Researcher: The target is cob(I)yrinic acid a,c-diamide adenosyltransferase from Bacillaceae.

Target sequence: MRLYTRTGDEGMTRVKGGKKAKDSVRVEAYGSCDELNCFVGRAVSLLTQTEHLDIRDDLTAIQHEIFDCASDLSNIRESAVFKVKKDRIDKLETLIDTYQKEVRQMNGSVTFPAPAQELVLCASIAKRIERKITTLHKEEQINEIVLAYMNRLSDLLNISAKVVSVRGNAG

Starting minibinder: GSGPSGLTPAERAAIREVFEAQLASLTARLRRLEQEYEDAVADGDNPDAVEDALFDLEMLIKLIENTVLMYKAQ

Modeller: Every structure and outcome here is a prediction, with no measured affinity behind it.

Researcher: What do G6N, D48W and D52Q do to the binder?

Modeller: Gly6 grazes target Thr48. Asp48 and Asp52 both form salt bridges with target Arg77, and Asp52 also lies against target Lys16. Predicted binding is weaker, so the start remains the working design. The variant has no reliable pose, though removing both charges facing Arg77 is a plausible cause.

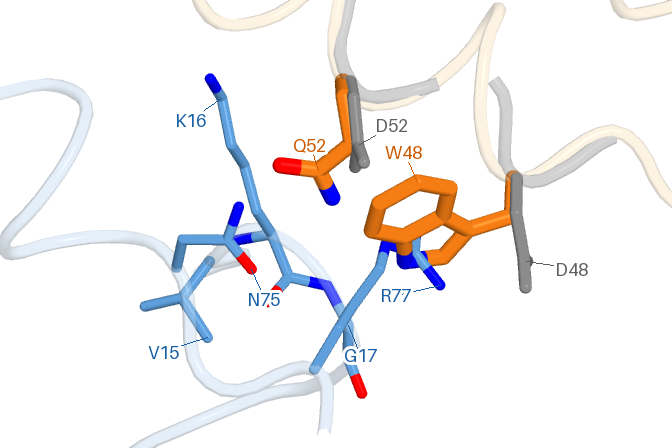
D52Q and D48W overlaid on the earlier pose near target Lys16 and Arg77, with old side chains gray, new ones orange and target residues blue. Throughout, dashed lines are the polar contacts of just the one model drawn; the description keeps to bonds found in a majority of the models.

Researcher: How about L7H and L54A?

Modeller: These leucines only brush target Thr48 and Met1, respectively. Computed binding goes up, and both edits are kept. His7 hydrogen-bonds to the backbone of target Ser45, while Ala54 makes no lasting contact. The new bond may help, but neither edit is tested alone.

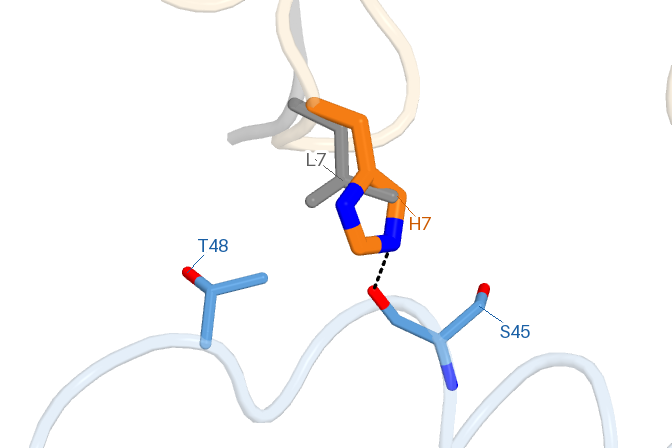
L7H near target Ser45 and Thr48, with the old binder overlaid on the new pose.

Researcher: Next come F55L, M59R and Y71N.

Modeller: Phe55 rests on target Val15, Lys16, Tyr30 and Ser74, Met59 on target Asp34, Phe67, Ala70 and Ser71, and Tyr71 skims target Ser45. Predicted binding is much stronger, and all three carry forward. Leu55 keeps only Val15 and Lys16, and Asn71 stays marginal. Arg59 forms a salt bridge with Asp34 and a hydrogen bond to the Phe67 backbone, still packing against Phe67 and Ala70. Its long chain and charged tip seem suited to a nonpolar patch beside an acid.

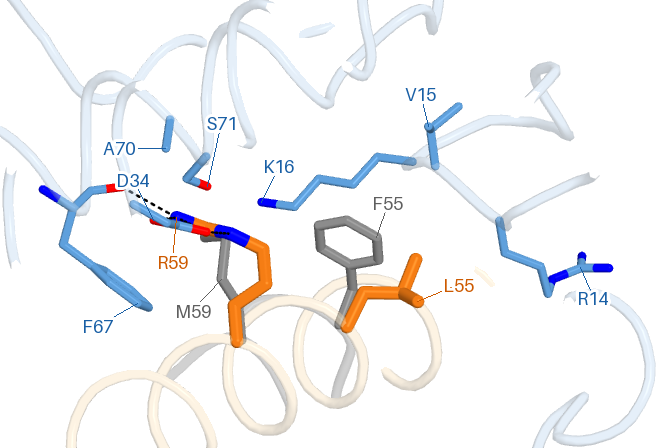
M59R and F55L with target Val15, Lys16, Asp34 and Phe67.

Researcher: And Y37I with N66T?

Modeller: Tyr37 has no stable target contact, and Asn66 touches target Cys38. The pair is predicted to be harmless but no improvement, so it is not kept. Ile37 also lacks a partner and Thr66 still meets Cys38, which fits the similar result.

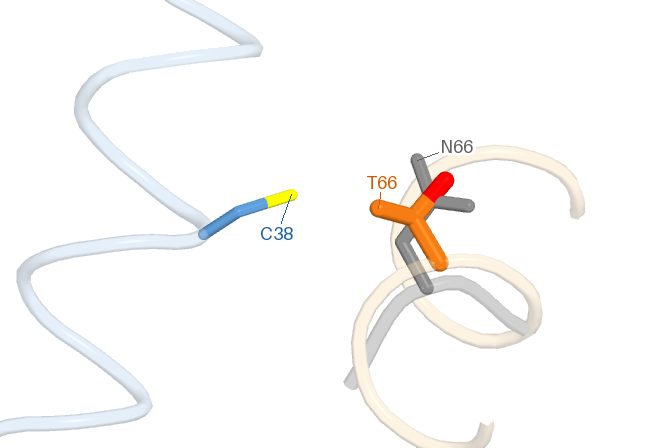
N66T beside target Cys38.

Researcher: What happens with L60V, L63M and N66D?

Modeller: Leu60 contacts target Phe67, Leu63 target Asn37 and Cys38, and Asn66 that same cysteine. This step underperforms in silico and is dropped. In a shifted pose, Val60 retains Phe67, Met63 meets target Asp34, Glu35 and Cys38, and Asp66 disengages. Binder Arg59 loses its hold on Phe67, which may outweigh new contacts near the binder's N-terminus.

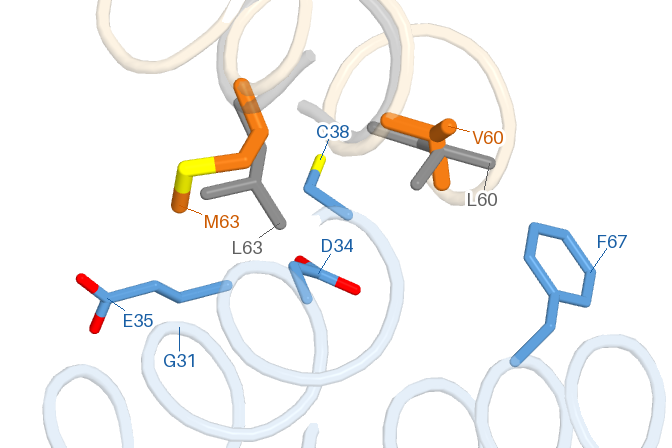
L63M and L60V near target Asp34, Cys38 and Phe67, with the old binder overlaid on the new pose.

Researcher: What about E34K, D56S and Q74F?

Modeller: Glu34 grazes target Arg2 and Leu3, and Gln74 hydrogen-bonds to target Ser45. Asp56 forms salt bridges with target Lys16 and Lys83, bonds to Ser71 and touches Phe67. Computed binding goes down sharply, and the working design stands. Lys34 stays peripheral, Phe74 has no partner, and Ser56 manages only a hydrogen bond to Lys16. Losing the charge between two lysines is probably costly.

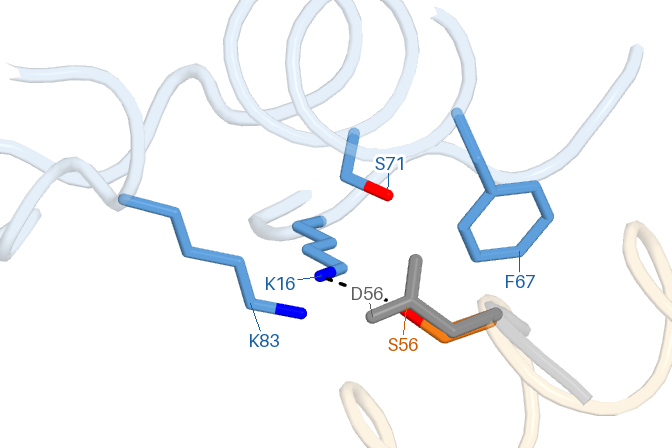
D56S with target Lys16, Phe67, Ser71 and Lys83.

Researcher: How do Q22R, L55F and L60F fare?

Modeller: Gln22 has no regular partner, Leu55 touches target Val15 and Lys16, and Leu60 target Phe67. The variant outperforms in silico and becomes the working design. Arg22 lies against target Val44 and hydrogen-bonds to Thr60 and Gln63, despite the nearby positive charge of target Arg56. Phe55 adds target Arg14, Tyr30 and Ser74, and Phe60 adds target His64. The pose shifts, with binder Val18 and Ser25 also engaging. Broader aromatic packing and a better-seated first helix could both contribute.

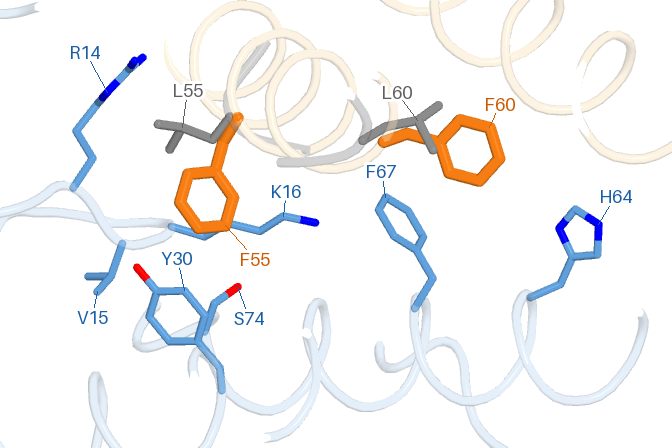
L55F and L60F with target Arg14, Tyr30, His64 and Phe67.

Researcher: What does D52L do alone?

Modeller: Asp52 sits against target Lys16 and pairs with target Arg77. The edit is predicted to be harmful and is discarded. Leu52 touches both residues but cannot form the salt bridge, suggesting that packing is no substitute for charge here.

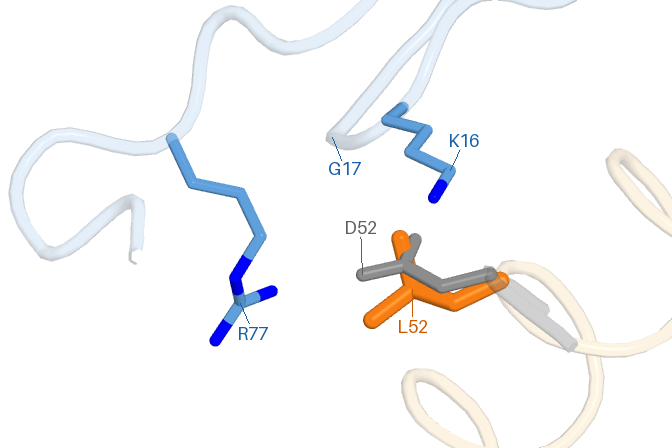
D52L beside target Lys16, Gly17 and Arg77.

Researcher: And R59G with Q74W?

Modeller: Arg59 holds target Asp34, Phe67 and Ala70, while Gln74 now rests on target Ser45 and Leu46. Predicted binding is weaker, so neither stays. Gly59 scarcely reaches Phe67, and Trp74 finds no stable contact. Glycine gives up the salt bridge and tends to loosen helices, either of which could matter.

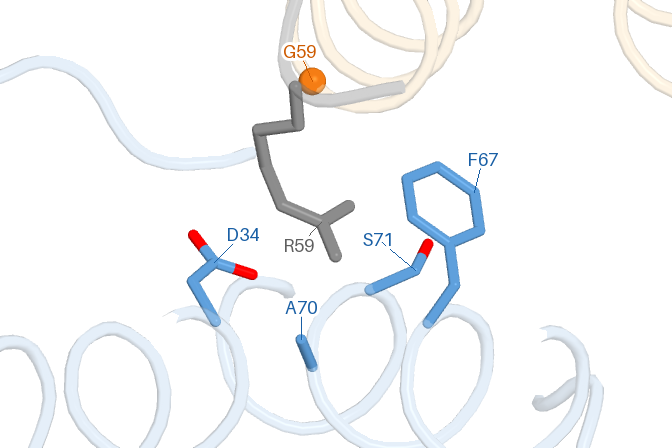
R59G with target Asp34, Phe67 and Ala70.

Researcher: Next are R22K, E58K and Q74R.

Modeller: Arg22 contacts target Val44, Thr60 and Gln63, Glu58 target Met1, and Gln74 target Ser45 and Leu46. The set underperforms badly in silico and is rejected. Lys22 just brushes Gln63, Lys58 skims target Leu3, and Arg74 has no partner. The pose moves, and binder Val18 and Ser25 lose contacts. Lysine may be unable to reproduce the hydrogen bonds of arginine's broader tip.

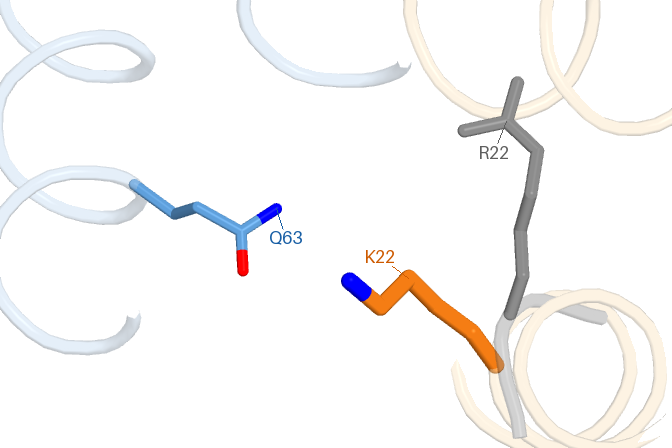
R22K near target Gln63, with the old binder overlaid on the new pose.

Researcher: What of R29E and D56N?

Modeller: Arg29 lies on target His64 and Phe67 and pairs with Asp68, near Lys83. Asp56 bridges target Lys16 and Lys83. Computed binding goes far down, so both are set aside. Glu29 only grazes His64, while Asn56 retains Phe67 and hydrogen-bonds to Lys16 and target Ser71. Both positions lose their salt bridges, the likely reason.

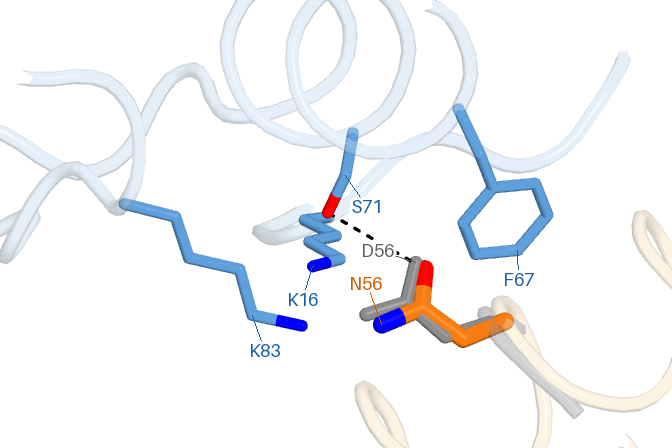
D56N among target Lys16, Phe67, Ser71 and Lys83.

Researcher: How about D52N and Q74T?

Modeller: Asp52 touches target Lys16 and pairs with Arg77, and Gln74 meets target Ser45 and Leu46. Together the edits are predicted to be harmful, and the working design is unchanged. Thr74 loses contact. Asn52 keeps Lys16 but offers Arg77 only a neutral hydrogen bond, again pointing to a need for charge.

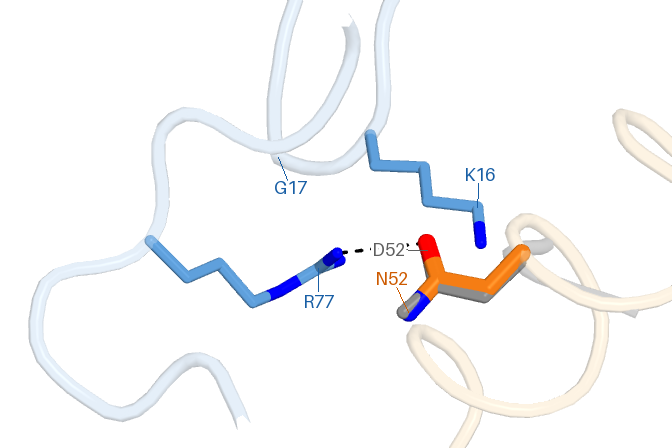
D52N beside target Lys16 and Arg77.

Researcher: What follows from D48T, L63F and Q74H?

Modeller: Asp48 pairs with target Arg77, Leu63 touches target Asn37, and Gln74 target Ser45 and Leu46. Predicted binding is much weaker, and none is kept. Thr48 touches Arg77 without a salt bridge, Phe63 adds target Cys38, and His74 bonds to target Arg42. The pose shifts and binder Val18 and Arg22 lose packing, which along with the lost charge may outweigh those gains.

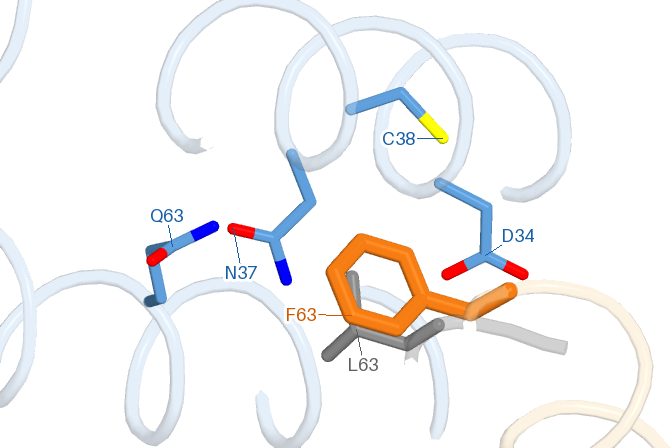
L63F with target Asn37 and Cys38.

Researcher: And F55Y, L63M and Q74Y?

Modeller: Phe55 nestles among target Arg14, Val15, Lys16, Tyr30 and Ser74, with binder Leu63 and Gln74 placed as before. This step is predicted to be very harmful and is dropped. Tyr55 hydrogen-bonds to Tyr30 and the Arg14 backbone, but Met63 makes only glancing contact and Tyr74 nothing stable. Binder Asp56 and Asn66 also lose packing, so a looser fit may be responsible.

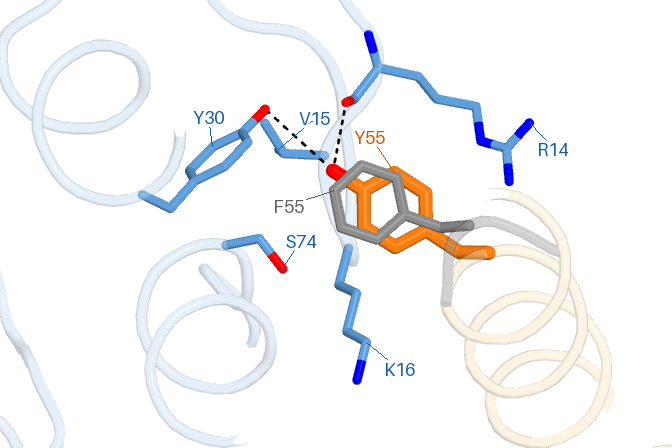
F55Y among target Arg14, Lys16, Tyr30 and Ser74.

Researcher: What does M70Q do?

Modeller: Met70 leans on target Arg42. Computed binding goes up, and the edit joins the working design. Gln70 keeps that packing and hydrogen-bonds to the backbone of target Cys38 and Arg42, so its amide probably suits this spot better than a nonpolar tip. Contacts also rearrange elsewhere, with binder Arg22 bonding to the backbone of target Gly41 in place of Thr60.

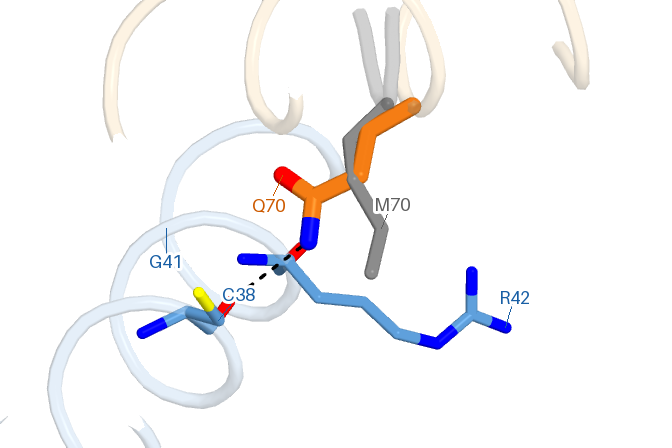
M70Q with target Cys38, Gly41 and Arg42.

Researcher: How do S25T, F55Y and F60L fare?

Modeller: Ser25 hydrogen-bonds to target His64, Phe55 occupies its site by target Tyr30, and Phe60 covers target His64 and Phe67. The variant greatly underperforms in silico and is discarded. Tyr55 again bonds to target Arg14 and Tyr30, but Thr25 disengages and Leu60 keeps only Phe67 as the pose shifts. Releasing His64 may explain part of the loss.

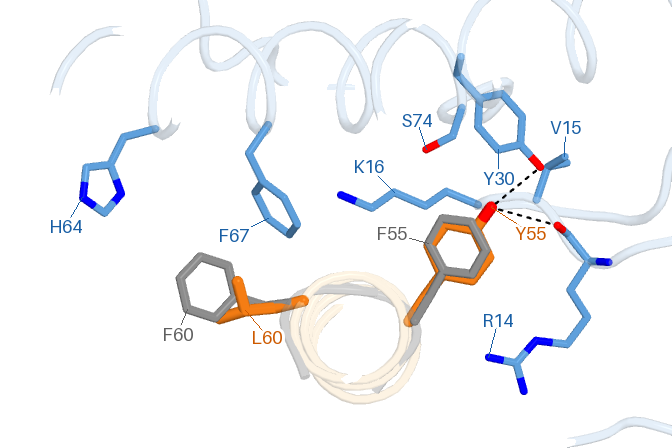
F55Y and F60L with target Arg14, Tyr30, His64 and Phe67.

Researcher: What about I15S, D56Q and R59F?

Modeller: Ile15 skims target Thr48, Asp56 pairs with target Lys16 and Lys83, and Arg59 with target Asp34. Predicted binding is far weaker, so the edits are left out. Ser15 remains marginal, Gln56 hydrogen-bonds to both lysines and target Ser71, and Phe59 lies against target Tyr30, Asp34, Phe67 and Ala70. These neutral contacts apparently cannot replace the salt bridges.

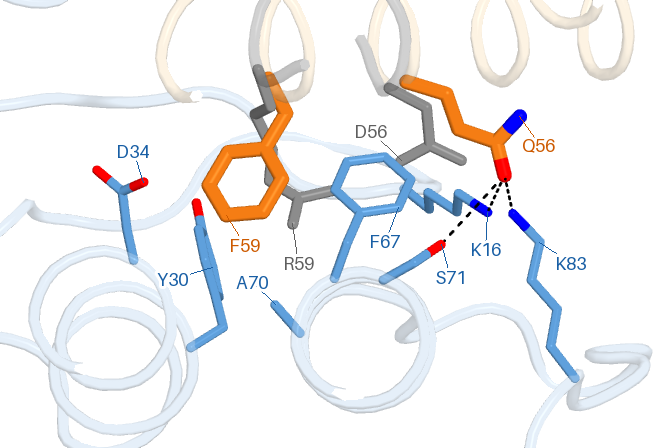
D56Q and R59F with target Lys16, Asp34, Phe67 and Lys83.

Researcher: Which design comes out best overall?

Modeller: The one carrying L7H, Q22R, L54A, M59R, L60F, M70Q and Y71N, with Phe55 restored. Its predicted binding is much stronger than the start's, and its interface is confidently modelled.

Final sequence: GSGPSGHTPAERAAIREVFEARLASLTARLRRLEQEYEDAVADGDNPDAVEDAAFDLERFIKLIENTVLQNKAQ

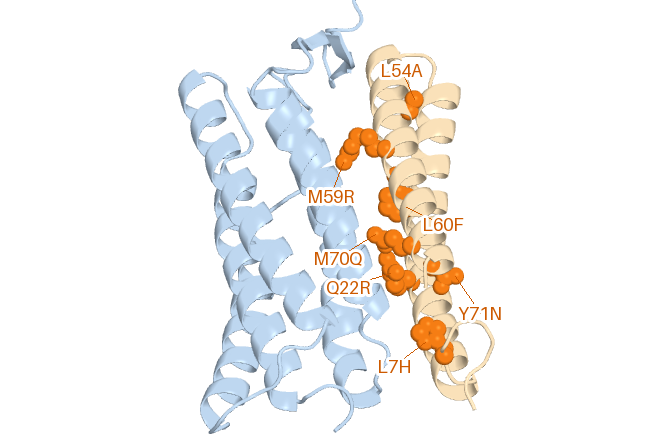
The final complex, with the target pale blue, the binder pale orange and side chains that differ from the start as orange spheres.

Researcher: What does this target want from a binder?

Modeller: The predictions favor matched charges: binder Asp48 and Asp52 at target Arg77, Asp56 between target Lys16 and Lys83, Arg59 at target Asp34, and Arg29 at target Asp68. They also favor aromatic packing, with binder Phe55 by target Tyr30 and Phe60 over target His64 and Phe67, although leucine at 55 appears in one strongly improved design. Polar side chains complete the interface: binder Gln70 and Arg22 reach the target backbone, Ser25 bonds to target His64, and Gln74 to target Ser45.

They disfavor neutralizing those acids, even with amides that still hydrogen-bond. Variants with tyrosine at binder position 55, or with Arg59, Leu63 or Gln74 replaced, also consistently underperform in silico. Only Asp52 and Gln70 are supported by single edits, so the other preferences are inferences from combined edits and modelled contacts.